Mutating a nanobody against an Actinomycetes GAF domain-containing protein

The target is a GAF domain-containing protein from Actinomycetes, or possibly one domain of it: MRSRVVPDDGRRAVGRALALGVVGVGGRLDAEPADLAAAVAAVATRHDERTAARLERFAAVPDGAEAWTRDADGVFHRGVLTGGWRHDPDPLAWELDLTHVRPCRWDAAAPPPAVVEAFARGGLNFQRVRRA

The starting nanobody, numbered sequentially along its chain, is: QLQLVESGGGLVQAGGSMRLSCAASRNIVLLPVGWHRQAPGKQRELVAKILPTHELYADSVKGRFTISRDNTKNTVYLQMNSLKVEDTAVYYCAAYDWPDKEYYWGQGTQVTVSS

Predicted structure:
């Protein structure tokens, strides 16, 4: 899900996510947060409560949860979350609005119809599938 | 900017093997790189793509083609085995430079599979 902050077409952020083995959400910060609680609070102040809640929910997703993305060629990739939230301090991550990330093992897979439909509606960089 | 140069194409008999190379003018270790092909009268299609984390293949080539890379040489390979006449096409290397939101394409190399 994308923030209401300045949108991009998502292709660069998805490109970075696939290259580095991560999945993420937006919410740029002006300084490195000490931990997740600090990040959520800083996002609420810098952006809004909706963006902060999204970050909090993203961080609470269990390891093993499934995510999907569609690359610039329209090819679908299935990911499995393998670790907890971290803040990516790289200036390029900030430029792409992909600073709140979790490790994610991506692989090629045939997407289920619900995923195809979600991406057909547009505006989606990553689709989380129901966790157990 | 990024330049891609394909090599290794030519004529091969059905059932044979051939290896294509795609040499990049700079480091491509973090970029998705794909092989595409275009047969006469057909649309260009993705054949295989290599990402830092995994590879993928078109169904028509699975089990026969293998994409790989050598990051020390900035080169991506397509090993093509059990070639069929239907594999005849111009093969193009493409890289997506996602930091700059740019696609780069090579000039293509002809692969002709004779029966």
């Amino acid at each position: 899900m994308r923030s209401r902050v300045v949108p991009d077409d998502g292709r660069r952020a998805v490109g970075r996510a696939l290259a580095l083995g991560v999945v993420g959400v937006g919410g740029r910060l002006d300084a490195e947060p000490a931990d997740l609680a600090a990040a959520v609070a800083a996002v609420a102040t810098r952006h809004d409560e909706r963006t902060a809640a999204r970050l909090e929910r993203f961080a609470a997703v269990p390891d093993g949860a499934e995510a999907w993305t569609r690359d610039a060629d329209g090819v679908f990739h299935r990911g499995v979350l393998t670790g907890g939230w971290r803040h990516d301090p790289d200036p390029l991550a900030w430029e792409l609005d992909l600073t709140h990330v979790r490790p994610c093992r991506w692989d090629a897979a045939a997407p289920p119809p619900a995923v195809v439909e979600a991406f057909a509606r547009g505006g989606l960089n990553f689709q989380r599938v129901r966790r157990a | 900017q990024l330049q891609l140069v394909e090599s290794g194409g030519g004529l091969v008999q059905a059932g044979g093997s051939m290896r294509l190379s795609c040499a990049a003018s700079r480091n491509i270790v973090l970029l998705p790189v794909g092989w595409h092909r275009q047969a006469p009268g057909k649309q260009r299609e993705l054949v295989a793509k290599i990402l830092p984390t995994h590879e993928l293949y078109a169904d028509s080539v699975k089990g026969r083609f293998t994409i790989s890379r050598d990051n020390t040489k900035n080169t991506v390979y397509l090993q093509m085995n059990s070639l069929k006449v239907e594999d005849t096409a111009v093969y193009y290397c493409a890289a997506y430079d996602w930091p700059d939101k740019e696609y780069y394409w090579g000039q293509g190399t002809q692969v002709t599979v004779s029966s």

All structures here are predicted, and every binding outcome is computed from them rather than measured.

1. L56V, in the nanobody's CDR2, is predicted to weaken binding. L56 rests against the target's V75 and A108, and valine keeps that hydrophobic character in a shorter side chain. The mutant cannot be placed reliably, so its contacts offer no explanation. The starting sequence remains the working design.

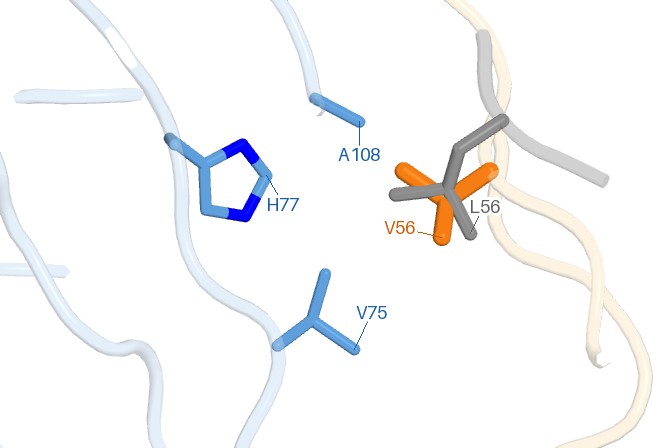
L56V near target V75, H77 and A108, with the old side chain in gray, the new one in orange and target residues in blue. In every panel, a dashed line is a polar contact in that particular model; some don't hold up in repeat predictions, and the text doesn't count them.

2. L51T, also in CDR2, brings a large predicted loss and is set aside. L51 lies against the target's L18 and H77, whereas the mutant has no dependable bound model. Threonine is smaller and more polar than leucine, and probably covers this patch poorly.

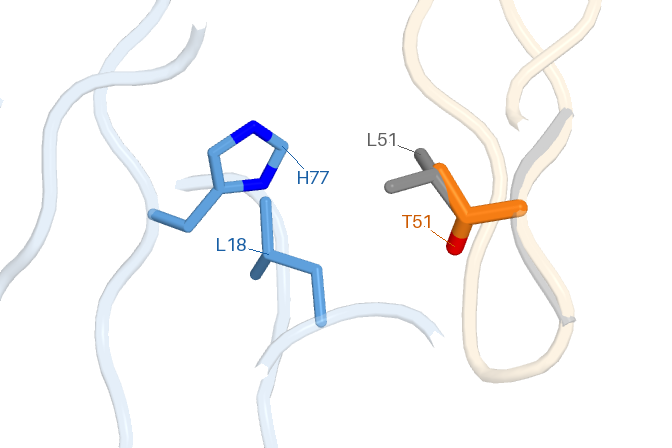
L51T overlaid on the working design's pose, beside target L18 and H77.

3. P99W, in CDR3, is predicted to destabilize the complex, so proline stays. The backbone of P99 hydrogen bonds to target R12. With tryptophan the nanobody's placement becomes uncertain, perhaps because a bulky aromatic ring is hard to accommodate at this point in the loop.

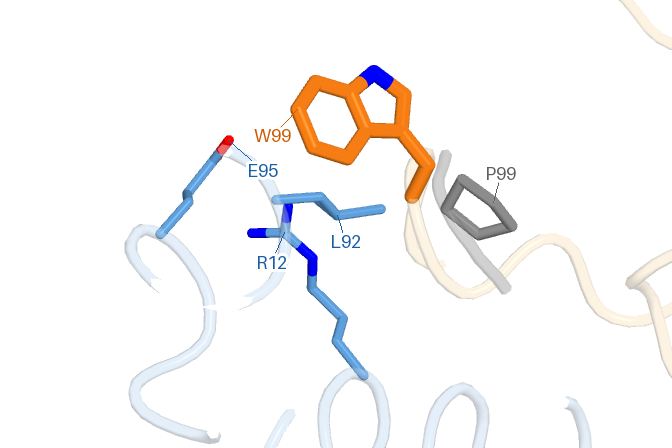
P99W with target R12, L92 and E95.

4. With W98E in CDR3, the modelled interface deteriorates sharply. W98 spreads across the target's helical residues G15, R16, A19, L92 and L96, and its backbone hydrogen bonds to R12. The mutant yields no convincing complex. Despite the nearby arginines, a charged glutamate seems a poor substitute for that broad nonpolar surface.

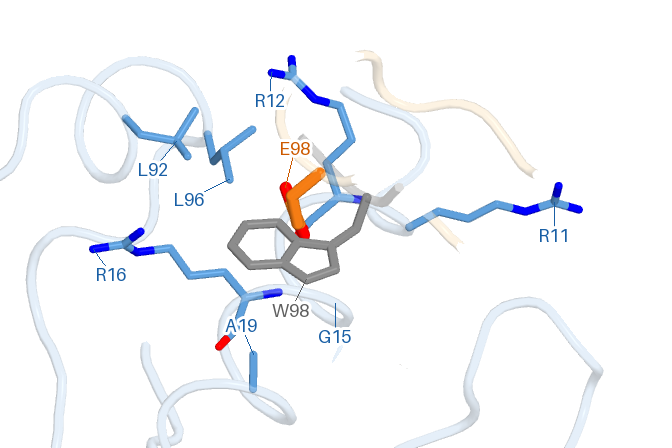
W98E superimposed on the working design, among target R12, G15, R16, A19, L92 and L96.

5. K49R, in CDR2, gives a predicted loss. K49 forms salt bridges with the target's D71 and D73. Arginine preserves the positive charge, yet leaves the binding mode unresolved, which suggests that the size and geometry of the charged group also matter. Lysine is retained.

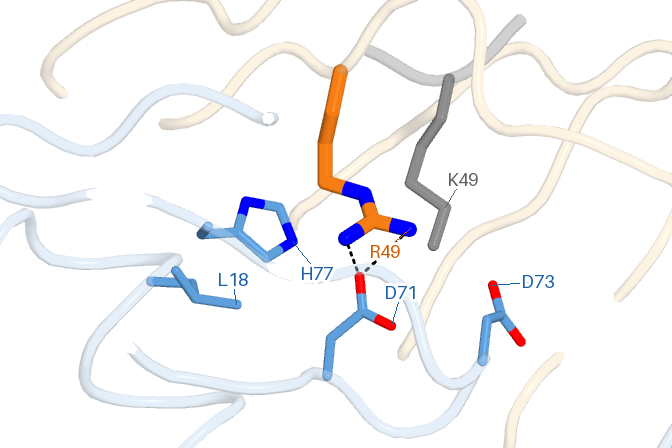
K49R near target D71, D73, L18 and H77.

6. P52N, in CDR2, is predicted to weaken binding greatly. P52 sits against A19 on a target helix, and no trustworthy arrangement emerges for the mutant. Asparagine replaces a compact nonpolar ring with a polar amide and frees the backbone; either change could be responsible.

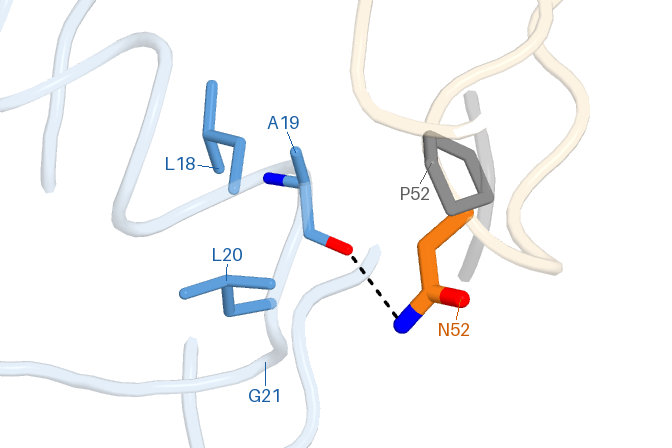
P52N beside target L18, A19, L20 and G21.

7. P99I is predicted to stabilize the complex. I99 keeps the backbone hydrogen bond to target R12 while other contacts shift. Nanobody L30 now meets target A19, and W98 trades its backbone bond to R12 for packing against that residue. Meanwhile, K49 loses its packing with target D73, and L56 with target V75. A branched aliphatic residue may let CDR3 settle more favorably, though these mixed changes show no single cause. This mutant becomes the working design.

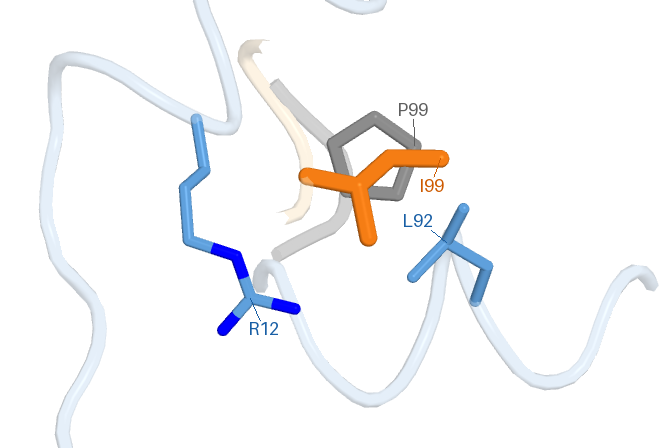
P99I with target R12 and L92.

8. H54M, in CDR2, produces a large predicted loss and is dropped. H54 hydrogen bonds to target H77 and the backbone of W106, while nestling against H77, W106 and D107. The mutant's position is uncertain, but flexible methionine is unlikely to reproduce a flat ring with directed hydrogen bonds.

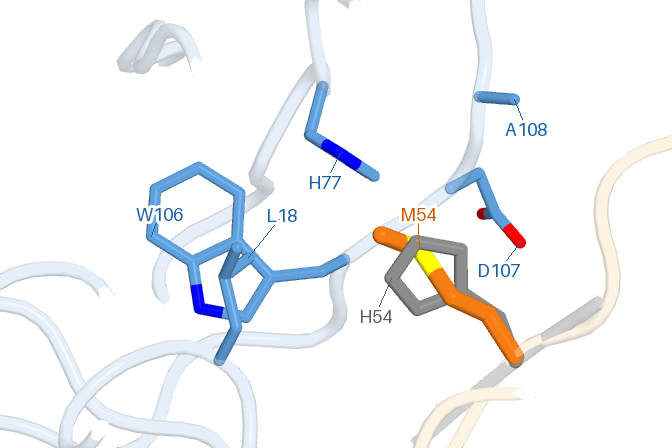
H54M overlaid on the working design's pose, near target H77, W106, D107 and A108.

9. W98L is predicted to destabilize the complex severely. In the working design, W98 contacts target R12, G15, R16, A19 and L92. Leucine is hydrophobic but much smaller, and gives no reliable bound structure. Nonpolar character alone appears insufficient to span this helical surface.

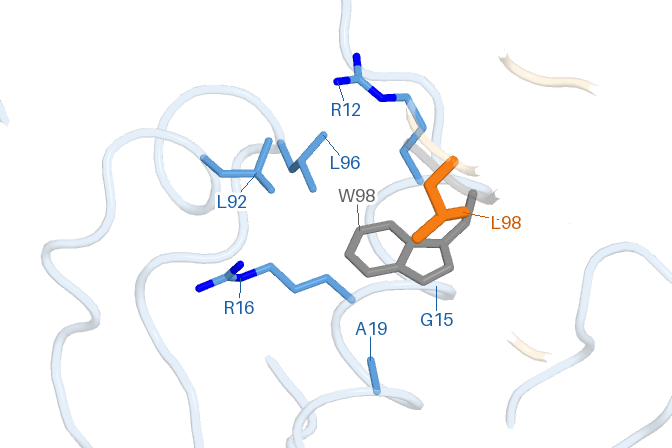
W98L superimposed on the working design, with target R12, G15, R16, A19, L92 and L96.

10. W98F makes the modelled interface deteriorate markedly. Phenylalanine offers an aromatic ring to the same target patch, but where it would sit is unclear. Together with the glutamate and leucine mutants, this suggests a need for the full size and shape of the indole, so W98 stays.

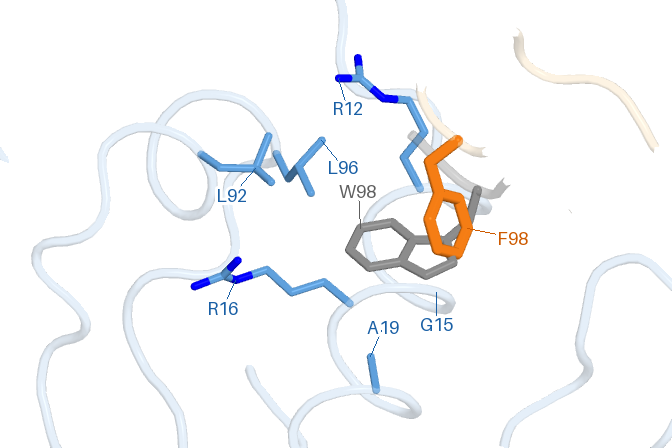
W98F placed on the working design's pose, with target R12, G15, R16, A19, L92 and L96.

11. P52I leads to a steep predicted loss. Isoleucine could in principle replace proline's nonpolar contact with target A19, yet the mutant finds no well-defined placement. Since asparagine also fares badly, proline's compact shape or its restraint of CDR2 probably matters more than hydrophobicity alone.

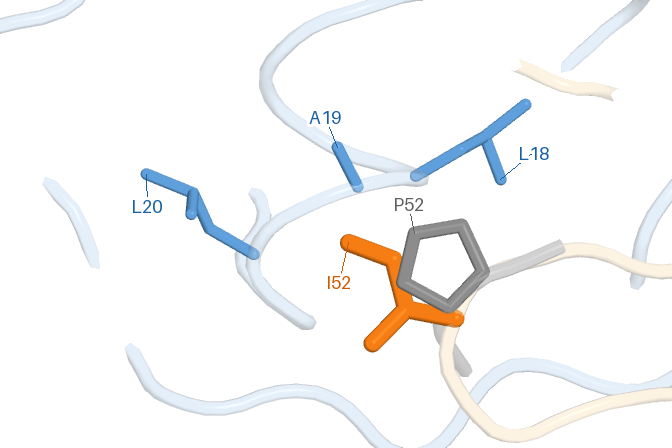
P52I overlaid on the working design, beside target L18, A19 and L20.

12. Y103N, in CDR3, is predicted to weaken binding substantially. Y103 hydrogen bonds to D73 in a target loop. Asparagine can donate hydrogen bonds too, but may be too short to reach this partner; the mutant's model is too uncertain to tell. Tyrosine is kept.

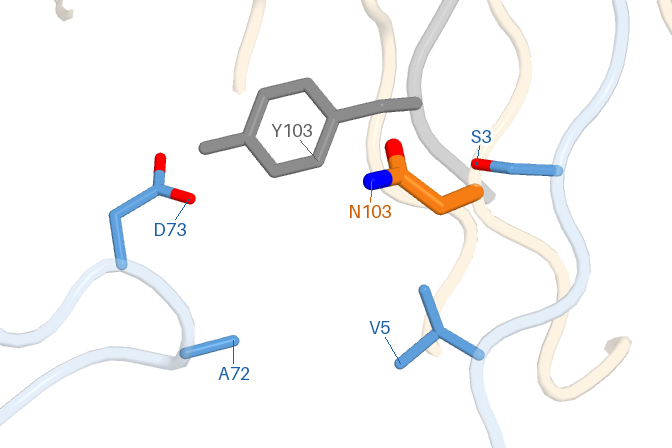
Y103N with target S3, V5, A72 and D73.

13. I99F causes a large predicted loss, leaving isoleucine in place. I99 bonds through its backbone to target R12, while the mutant's contacts cannot be assigned with confidence. Both phenylalanine and tryptophan have now lost ground here, suggesting that this position tolerates aromatic bulk poorly.

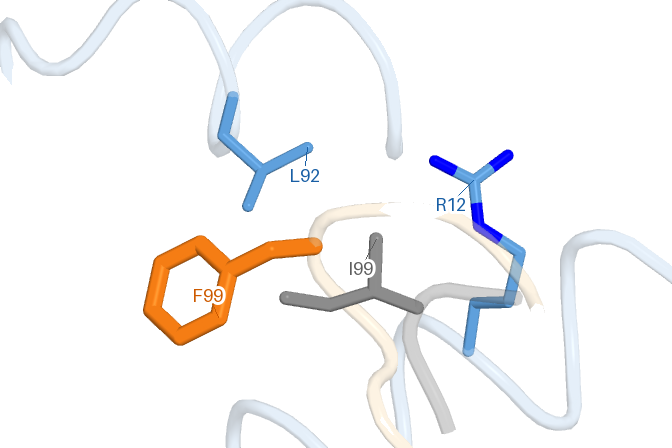
I99F near target R12 and L92.

14. L56V, now made alongside I99, is predicted to strengthen binding greatly. In the working design, L56 contacts target A108 but no longer V75. V56 engages both of these strand residues, although nanobody L30 loses its contact with target A19. The same mutation is unfavorable in mutant 1, and the backgrounds differ only by P99I. That CDR3 change may shift the nanobody's seating so that the shorter side chain fits better, which shows why a mutation can merit retesting in a new context. V56 joins I99 in the working design.

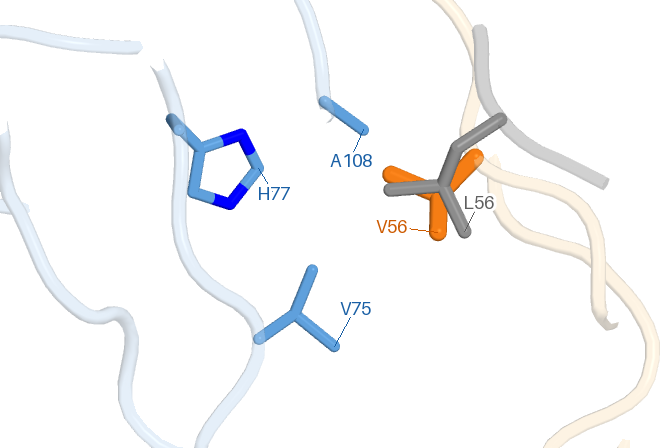
L56V beside target V75, H77 and A108.

15. H54R is predicted to destabilize the complex considerably. H54 still hydrogen bonds to target H77 and lies against H77, W106 and D107. Arginine might seem a natural partner for D107, but no credible complex results. Its long side chain probably cannot match histidine's close fit.

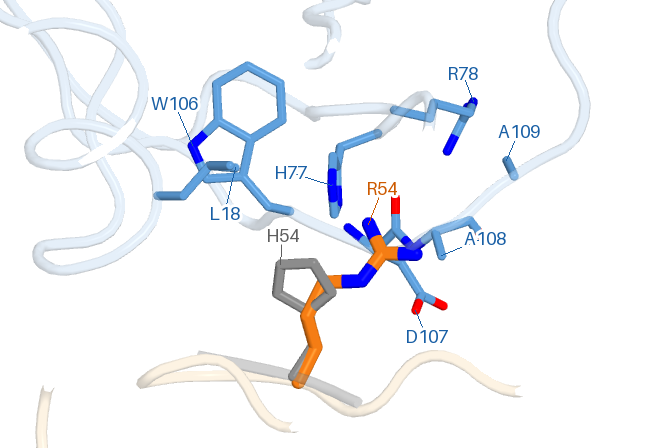
H54R superimposed on the working design, near target H77, R78, W106, D107 and A108.

16. H54V brings a heavy predicted loss. Valine has no side-chain group to replace the hydrogen bond to target H77, and the mutant's orientation is unresolved. With methionine and arginine also disfavored, the site appears to prefer histidine's combination of ring shape and hydrogen bonding.

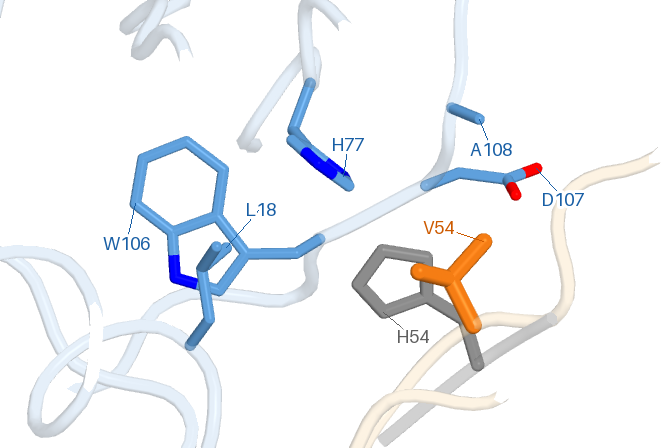
H54V overlaid on the working design's pose, near target H77, W106, D107 and A108.

17. With K101G in CDR3, the modelled interface improves. K101 forms a salt bridge with target D9 and leans on R12, whereas glycine only grazes R12. Elsewhere, nanobody K49 and Y96 regain packing against target D73 and R11 respectively, and W98 recovers its backbone hydrogen bond to R12. Removing the side chain may let the loop settle in a way that outweighs the lost salt bridge. G101 is carried forward.

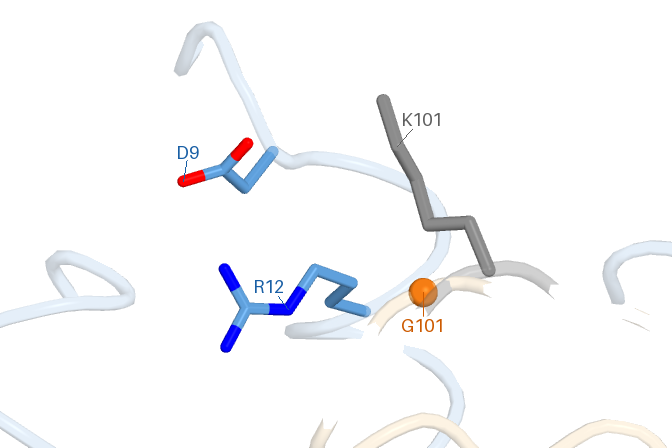
K101G with target D9 and R12.

18. P52F is predicted to weaken binding. Proline fits against target A19, while phenylalanine, despite its size, makes only glancing contact with it. The penalty is milder than those of asparagine and isoleucine in earlier backgrounds, but again suggests a preference for a small, rigid residue. P52 stays.

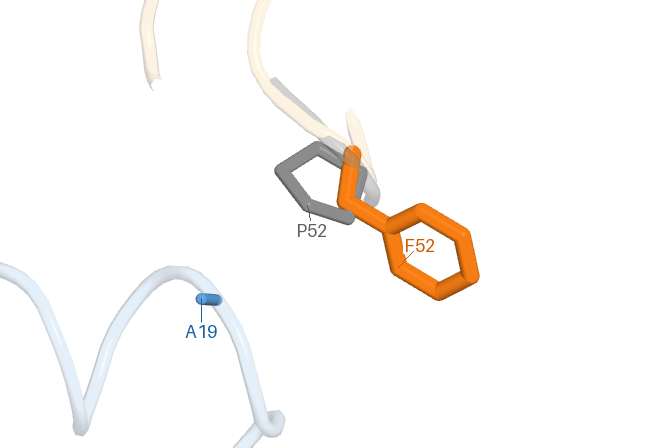
P52F beside target A19.

The best design overall carries L56V, P99I and K101G, and shows a large predicted gain over the start, with a confidently modelled interface. Its sequence is: QLQLVESGGGLVQAGGSMRLSCAASRNIVLLPVGWHRQAPGKQRELVAKILPTHEVYADSVKGRFTISRDNTKNTVYLQMNSLKVEDTAVYYCAAYDWIDGEYYWGQGTQVTVSS

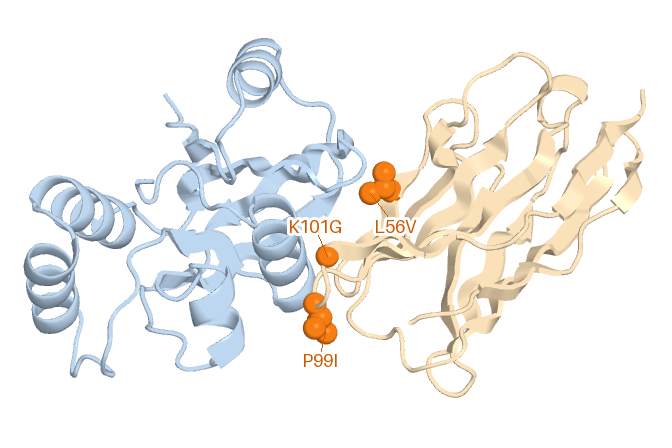
The whole final complex, with the target in pale blue, the nanobody in pale orange and the side chains that differ from the start as orange spheres.

Against this target, the predictions favor an interface carried by CDR2 and CDR3. In CDR2, they favor lysine at 49 to pair with target D71 and D73, leucine at 51 to cover L18 and H77, and compact proline at 52 against A19. Histidine at 54 supplies both packing and hydrogen bonds around target H77 and W106. Valine at 56 suits target V75 and A108, though its advantage appears only with I99 present.

In CDR3, the models favor tryptophan at 98 across the target's helices, aliphatic isoleucine at 99 beside R12 and L92, and glycine over lysine at 101. Tyrosine at 103 reaches target D73. Nanobody Y96 contacts target R11 and A72, but no mutant tests it.

The predictions argue against shrinking W98 or Y103, replacing H54 or P52, putting a small polar residue at 51, or placing an aromatic ring at 99. Even arginine for K49 is disfavored, so the modelled site appears to reward precise side-chain shape as well as matching charge and hydrophobicity.